Scientist: The target is the mRNA interferase MazF from Carboxydocella: MNGLEIKRGDIVLARYFFNDRERTGPVLVIQNNWGNRVSPLVIVAPIVPCKPGDCLDDPLQVPLGAENAAETGLKNSSVLLNVILTIERKRLLEIIGRLPGRLVPKIEAGLKFSLGLEQGGN

The starting nanobody, numbered sequentially along its chain, is: EVQLVESGGGLVQPGGSLRLSCAASGVTVSDYTMGWFRQAPGKGREFVATHFRFFGIDRTNYADSVKGRFTISRDNAGNSVYLQMNSLRAEDTAVYYCYFRYLRDGPTLRLITYWGQGTQVTVSS

Colleague: All structures and binding changes here are computed predictions, not laboratory measurements.

Scientist: How would you describe the impact of F54Y on binding?

Colleague: Negligible, by the prediction. In CDR2, F54 only grazes the target's N82. Tyrosine rests against that residue and hydrogen-bonds to its backbone, while binder R59 gains a bond to the backbone of target N122. These additions bring no evident benefit, so the starting design remains our reference.

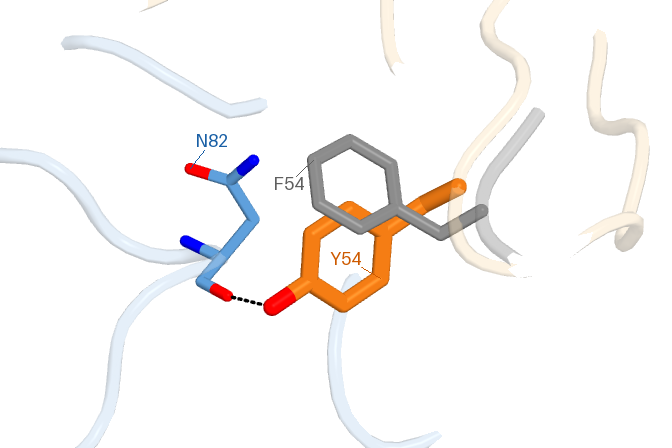
F54Y is shown beside target N82, with the old side chain gray, the new one orange and the target's residues blue. Throughout, dashed lines are the polar contacts of just the one model drawn; some don't hold up in repeat predictions, and the text doesn't count them.

Scientist: Does L111K compromise binding relative to the reference?

Colleague: Yes, it is predicted to compromise it severely. L111 in CDR3 lies against target Q61 and L80, and its backbone hydrogen-bonds to that of target P49. The lysine mutant cannot be placed reliably, but burying a charge in this largely nonpolar spot is probably costly.

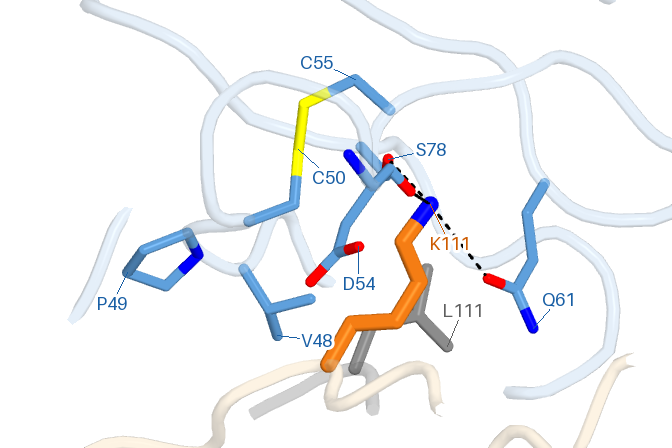
L111K is shown with target V48, P49, C50 and Q61.

Scientist: How is the thermodynamic favourability of binding affected by T33Q+L111A?

Colleague: It is expected to go down. In CDR1, Q33 makes fuller contact with target L60 than threonine does and hydrogen-bonds to target D58. A111 keeps the backbone bond to target P49 but no longer reaches Q61 or L80. Losing leucine's bulk is a plausible cause, though the two substitutions are not separated.

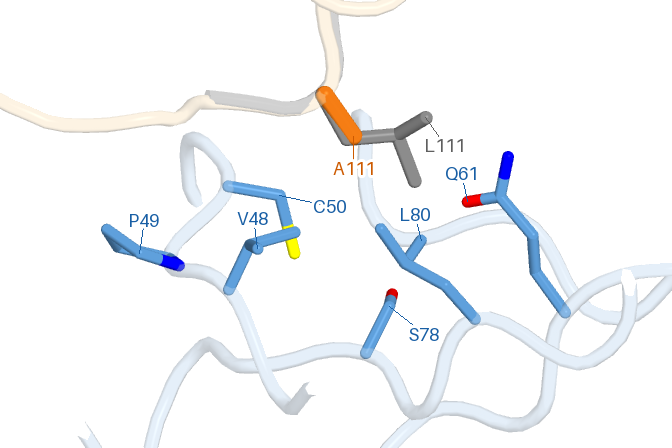
L111A is shown among target V48, P49, Q61 and L80.

Scientist: Would the T50N mutant bind better or worse than the reference?

Colleague: Worse, according to the prediction. T50 in CDR2 sits against target P59. There is no dependable structure for the mutant, so I can only infer that a polar amide suits the proline ring less well than threonine, with its methyl group.

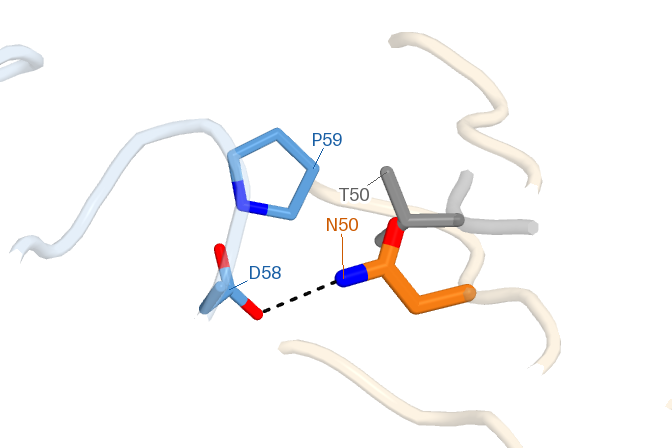
T50N is shown next to target D58 and P59.

Scientist: If the reference acquires T113R, which direction would binding move?

Colleague: Downward, as modelled. T113 in CDR3 touches target D54. Arginine keeps that contact, bonds to the D54 backbone and reaches target L56. Elsewhere, however, binder T50 leaves target P59, binder L111 leaves target L80, and binder R59 switches its hydrogen bond from target F113 to N122. Accommodating the long side chain may disturb packing across the interface.

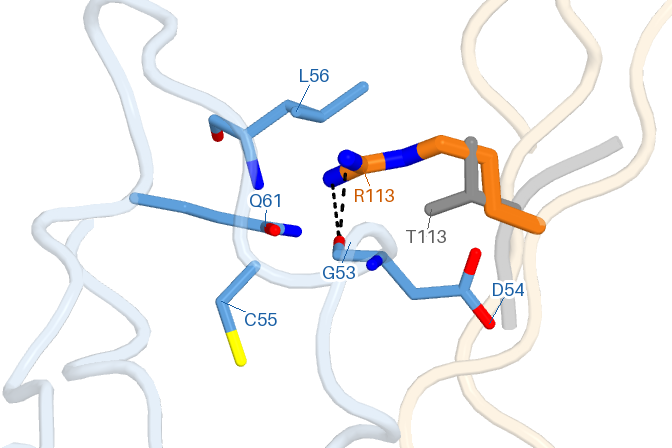
T113R is shown with target G53, D54 and L56.

Scientist: I'm worried L103F might wreck binding. Should I be?

Colleague: Yes, binding is predicted to worsen. L103 in CDR3 nestles against target F18 and L80. Phenylalanine is also hydrophobic, but its rigid ring may be too large here. That is tentative, because the mutant's placement is uncertain.

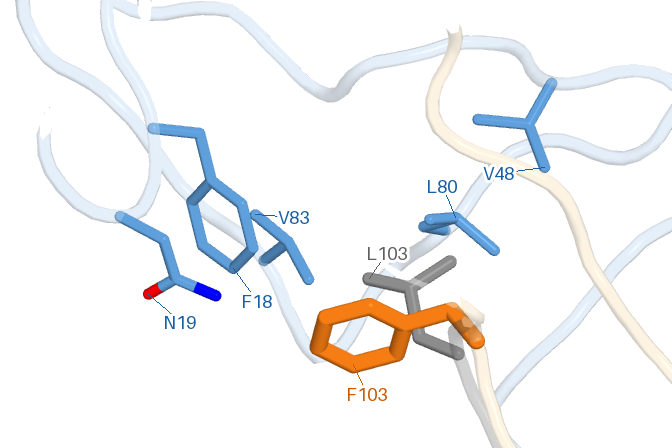
L103F is shown among target F18, N19, V48 and L80.

Scientist: What impact does T50V+R101Q have on binding?

Colleague: A positive one in the prediction, and this mutant becomes the reference. V50 keeps the contact with target P59, replacing a hydroxyl with a methyl that may suit the ring better. In CDR3, Q101 gives up arginine's salt bridge to target D58, retains hydrogen bonds to target Q61 and the D54 backbone, and adds contact with L56. Binder T113 also gains a bond to the target's D54 backbone. Either substitution, or both, could be responsible.

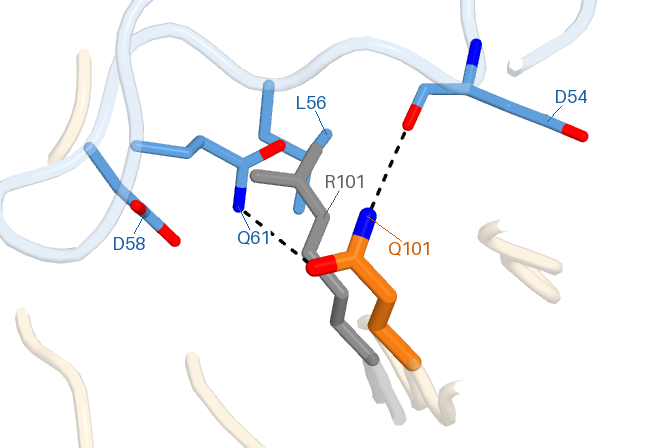
R101Q is shown with target D54, L56, D58 and Q61.

Scientist: Does Y99S+D105L compromise binding relative to this reference?

Colleague: Yes, the computed loss is large. Both positions are in CDR3. Y99 leans on target L56 and hydrogen-bonds to D58, while D105 bonds to target N19, reaches R21 through its backbone and forms a salt bridge with R23. The mutant has no trustworthy arrangement. Serine may offer too little nonpolar surface, or leucine may be a poor match for aspartate's polar partners.

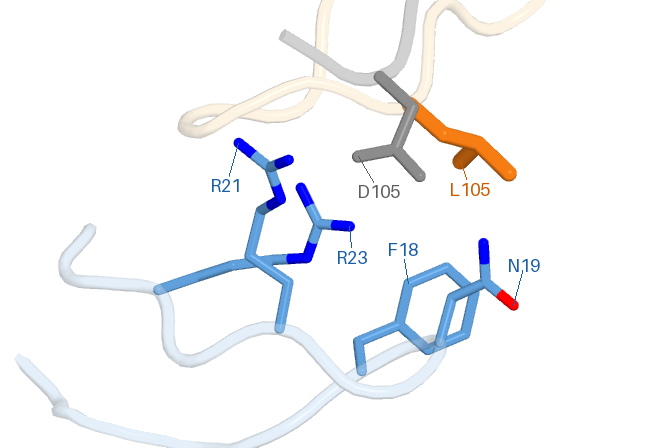
D105L is shown beside target F18, N19, R21 and R23.

Scientist: How does L103F affect the favourability of binding now that V50 and Q101 are present?

Colleague: It falls sharply in the prediction. Here L103 touches target F18, V48 and L80, whereas phenylalanine touches L80 and V83. Nearby, binder D105 loses its hydrogen bonds to target N19 and R21. The ring seems to fit leucine's niche poorly and unsettle the loop, consistent with its loss in both backgrounds.

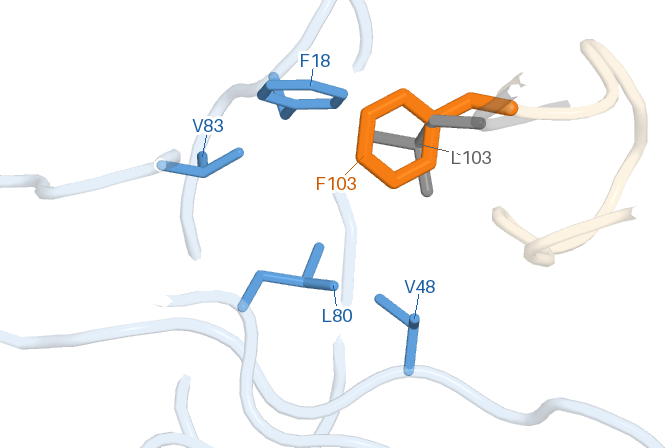
L103F is shown with target F18, V48, L80 and V83.

Scientist: Would R110I+L111F bind better or worse than the reference?

Colleague: It is expected to bind worse. At CDR3 position 110, isoleucine contacts target P49 just as arginine does. F111 keeps target V48 and L80 and trades C50 for Q61 and S78, but loses the backbone hydrogen bond to P49. The larger ring may push the two backbones apart, although R110I could contribute too.

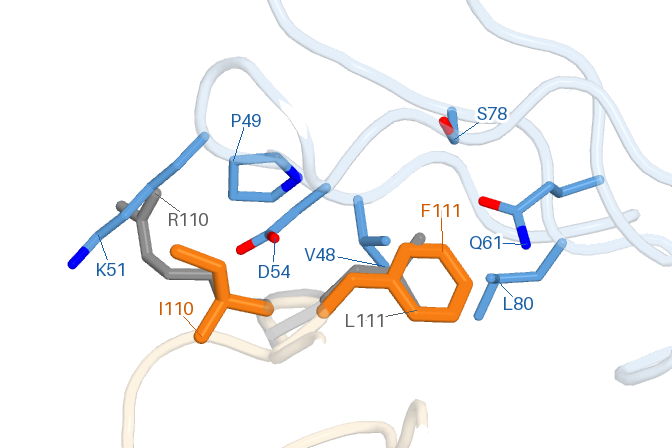
R110I+L111F is shown with target V48, P49, Q61, S78 and L80.

Scientist: Suppose the reference acquires D105Y+T113I. Which way does binding move?

Colleague: Steeply downward, as computed. Tyrosine removes the carboxylate facing target N19 and R23, and isoleucine replaces a threonine that touches target L56 and bonds to the D54 backbone. The new contacts cannot be read with confidence. Both mutants lacking D105 fare very badly, which suggests it matters, but each carries a second substitution.

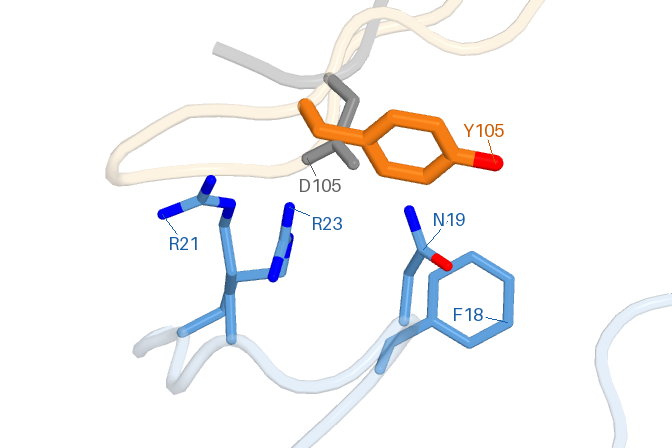
D105Y is shown near target F18, N19, R21 and R23.

Scientist: Should I worry about what T33I+F54Q does to binding?

Colleague: No, it is predicted to leave binding alone. I33 settles against target L60, which threonine only brushes. F54 has no persistent contact in this reference, and glutamine merely skims target S114. Both positions appear peripheral, and neither substitution is kept.

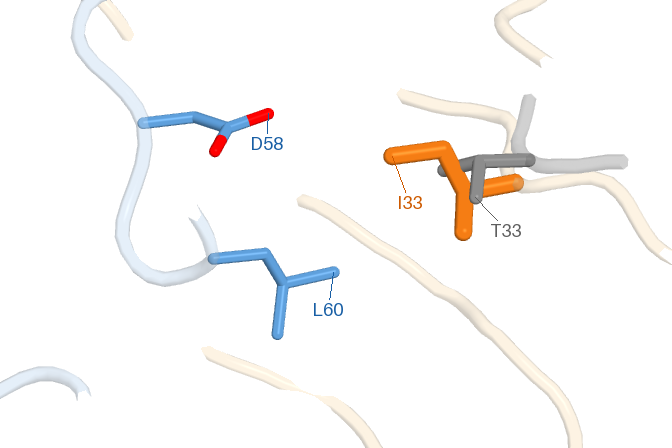
T33I is shown beside target D58 and L60.

Scientist: How would you describe the effect of T108A+L109Y?

Colleague: Negative for predicted binding. In CDR3, A108 loses only a faint contact with target R23. L109 fits against target F18, R23 and V48, and tyrosine keeps just the last two. Binder R110 gains a salt bridge to target D54 but also approaches the like-charged K51, and binder D105 loses its backbone bond to target R21. I suspect poorer hydrophobic fit at 109, without being able to isolate it.

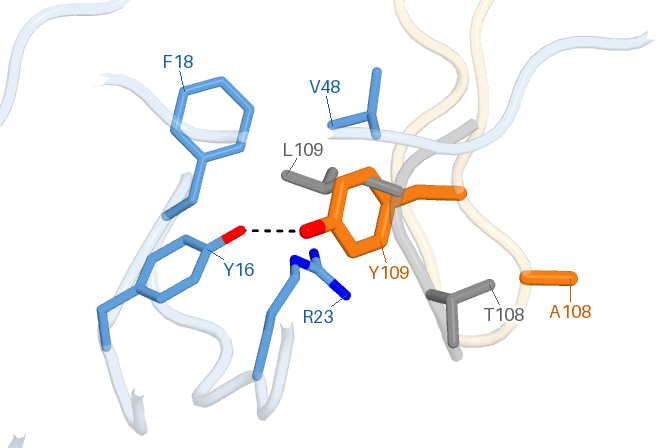
T108A+L109Y is shown with target Y16, F18, R23 and V48.

Scientist: Does G106H compromise binding?

Colleague: No, its predicted binding about matches the reference, which stays as it is. G106 in CDR3 lightly touches target R21 and R23. Histidine lies against R21 and hydrogen-bonds to it, while binder D105 exchanges its salt bridge with target R23 for a backbone hydrogen bond. The gains and losses may cancel.

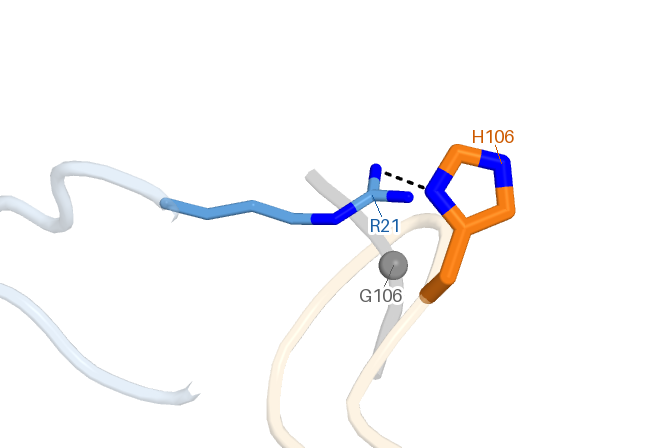
G106H is shown next to target R21.

Scientist: What happens to the favourability of binding with Y99P?

Colleague: It is predicted to go up, making this the new reference. Proline keeps the contact with target L56 but lacks tyrosine's hydrogen bond to D58, and binder D105 loses its backbone bond to target R21. The contacts don't explain the gain. Perhaps proline's restricted backbone steadies the base of CDR3.

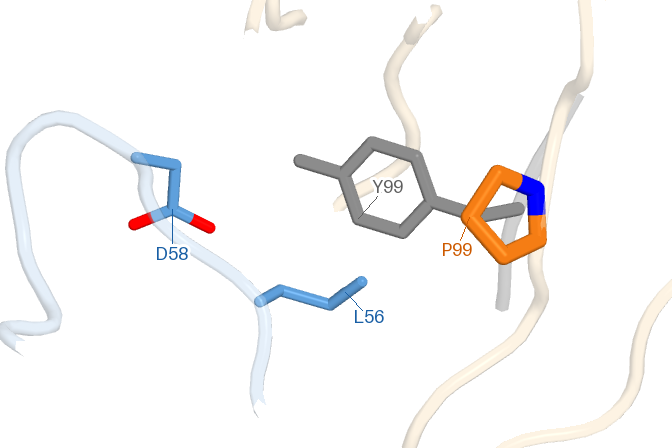
Y99P is shown with target L56 and D58.

Scientist: Would R110Y bind better or worse than that reference?

Colleague: Neither; it is modelled as about the same and is not carried forward. Tyrosine preserves arginine's contact with target P49, adds C50 and hydrogen-bonds to the K51 backbone. The position seems not to need a positive charge, nor to profit from these extra contacts.

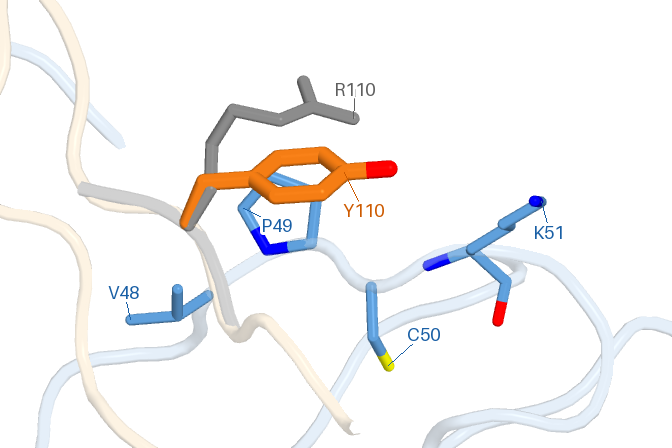
R110Y is shown beside target P49, C50 and K51.

Scientist: If the reference takes on F52W+R59Q, where does binding go?

Colleague: Probably nowhere; the prediction stays flat and the reference stands. In CDR2, W52 keeps phenylalanine's contacts with target L60 and F113 and extends to S114. Q59 drops arginine's hydrogen bond and packing with target N122 and rests on target F113 instead. It looks like an even trade.

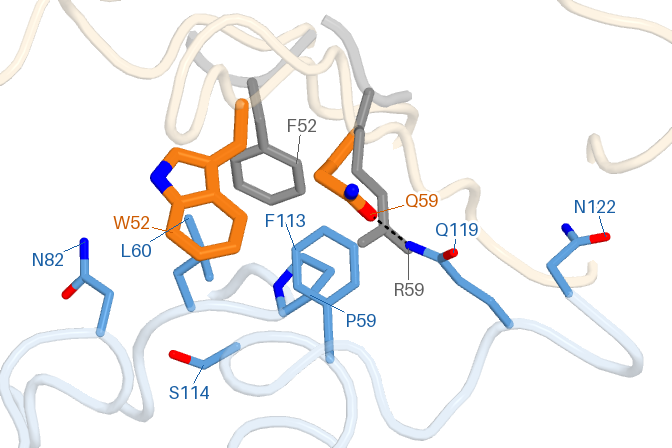
F52W+R59Q is shown with target L60, F113, S114 and N122.

Scientist: Should I be concerned about binding with P107Q?

Colleague: No, binding is expected to stay about level, and proline is retained. P107 in CDR3 has only glancing contact with target R21 and R23, and glutamine just brushes R23, so there is probably little to gain or lose.

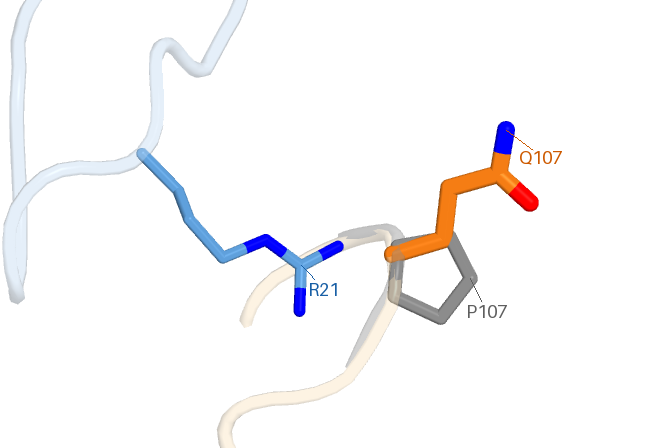
P107Q is shown near target R21.

Scientist: Which design comes out best overall?

Colleague: The one carrying T50V+Y99P+R101Q. It is predicted to bind far better than the start, with moderate confidence in its modelled interface. Its sequence is: EVQLVESGGGLVQPGGSLRLSCAASGVTVSDYTMGWFRQAPGKGREFVAVHFRFFGIDRTNYADSVKGRFTISRDNAGNSVYLQMNSLRAEDTAVYYCPFQYLRDGPTLRLITYWGQGTQVTVSS

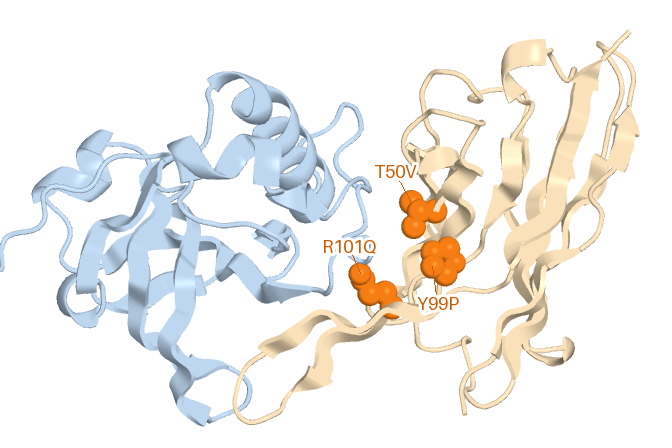
The whole final complex is shown with the target pale blue, the binder pale orange and the side chains of T50V+Y99P+R101Q as orange spheres.

Scientist: So what does this target want from a binder?

Colleague: The predictions favour leucines at binder positions 103, 109 and 111, covering the hydrophobic patch of target F18, V48 and L80, with the backbone of 111 bonded to target P49. They favour keeping binder D105 opposite target N19 and R23, and a compact threonine at 113 beside target D54. Along the target's loop from D54 to L60, they favour proline at 99 and the pair V50 and Q101, supported by the framework aromatics F37, F47 and W115. The evidence for 101, 105 and 109 comes only from double mutants.

They disfavour aromatic replacements for the three leucines, most clearly at 103, along with lysine or probably alanine at 111, asparagine at 50 and arginine at 113. Binder positions 54, 106, 107 and 110 tolerate some change, but extra hydrogen bonds around the edge bring no predicted gain. Preserving the close fit of CDR3 appears to count for more.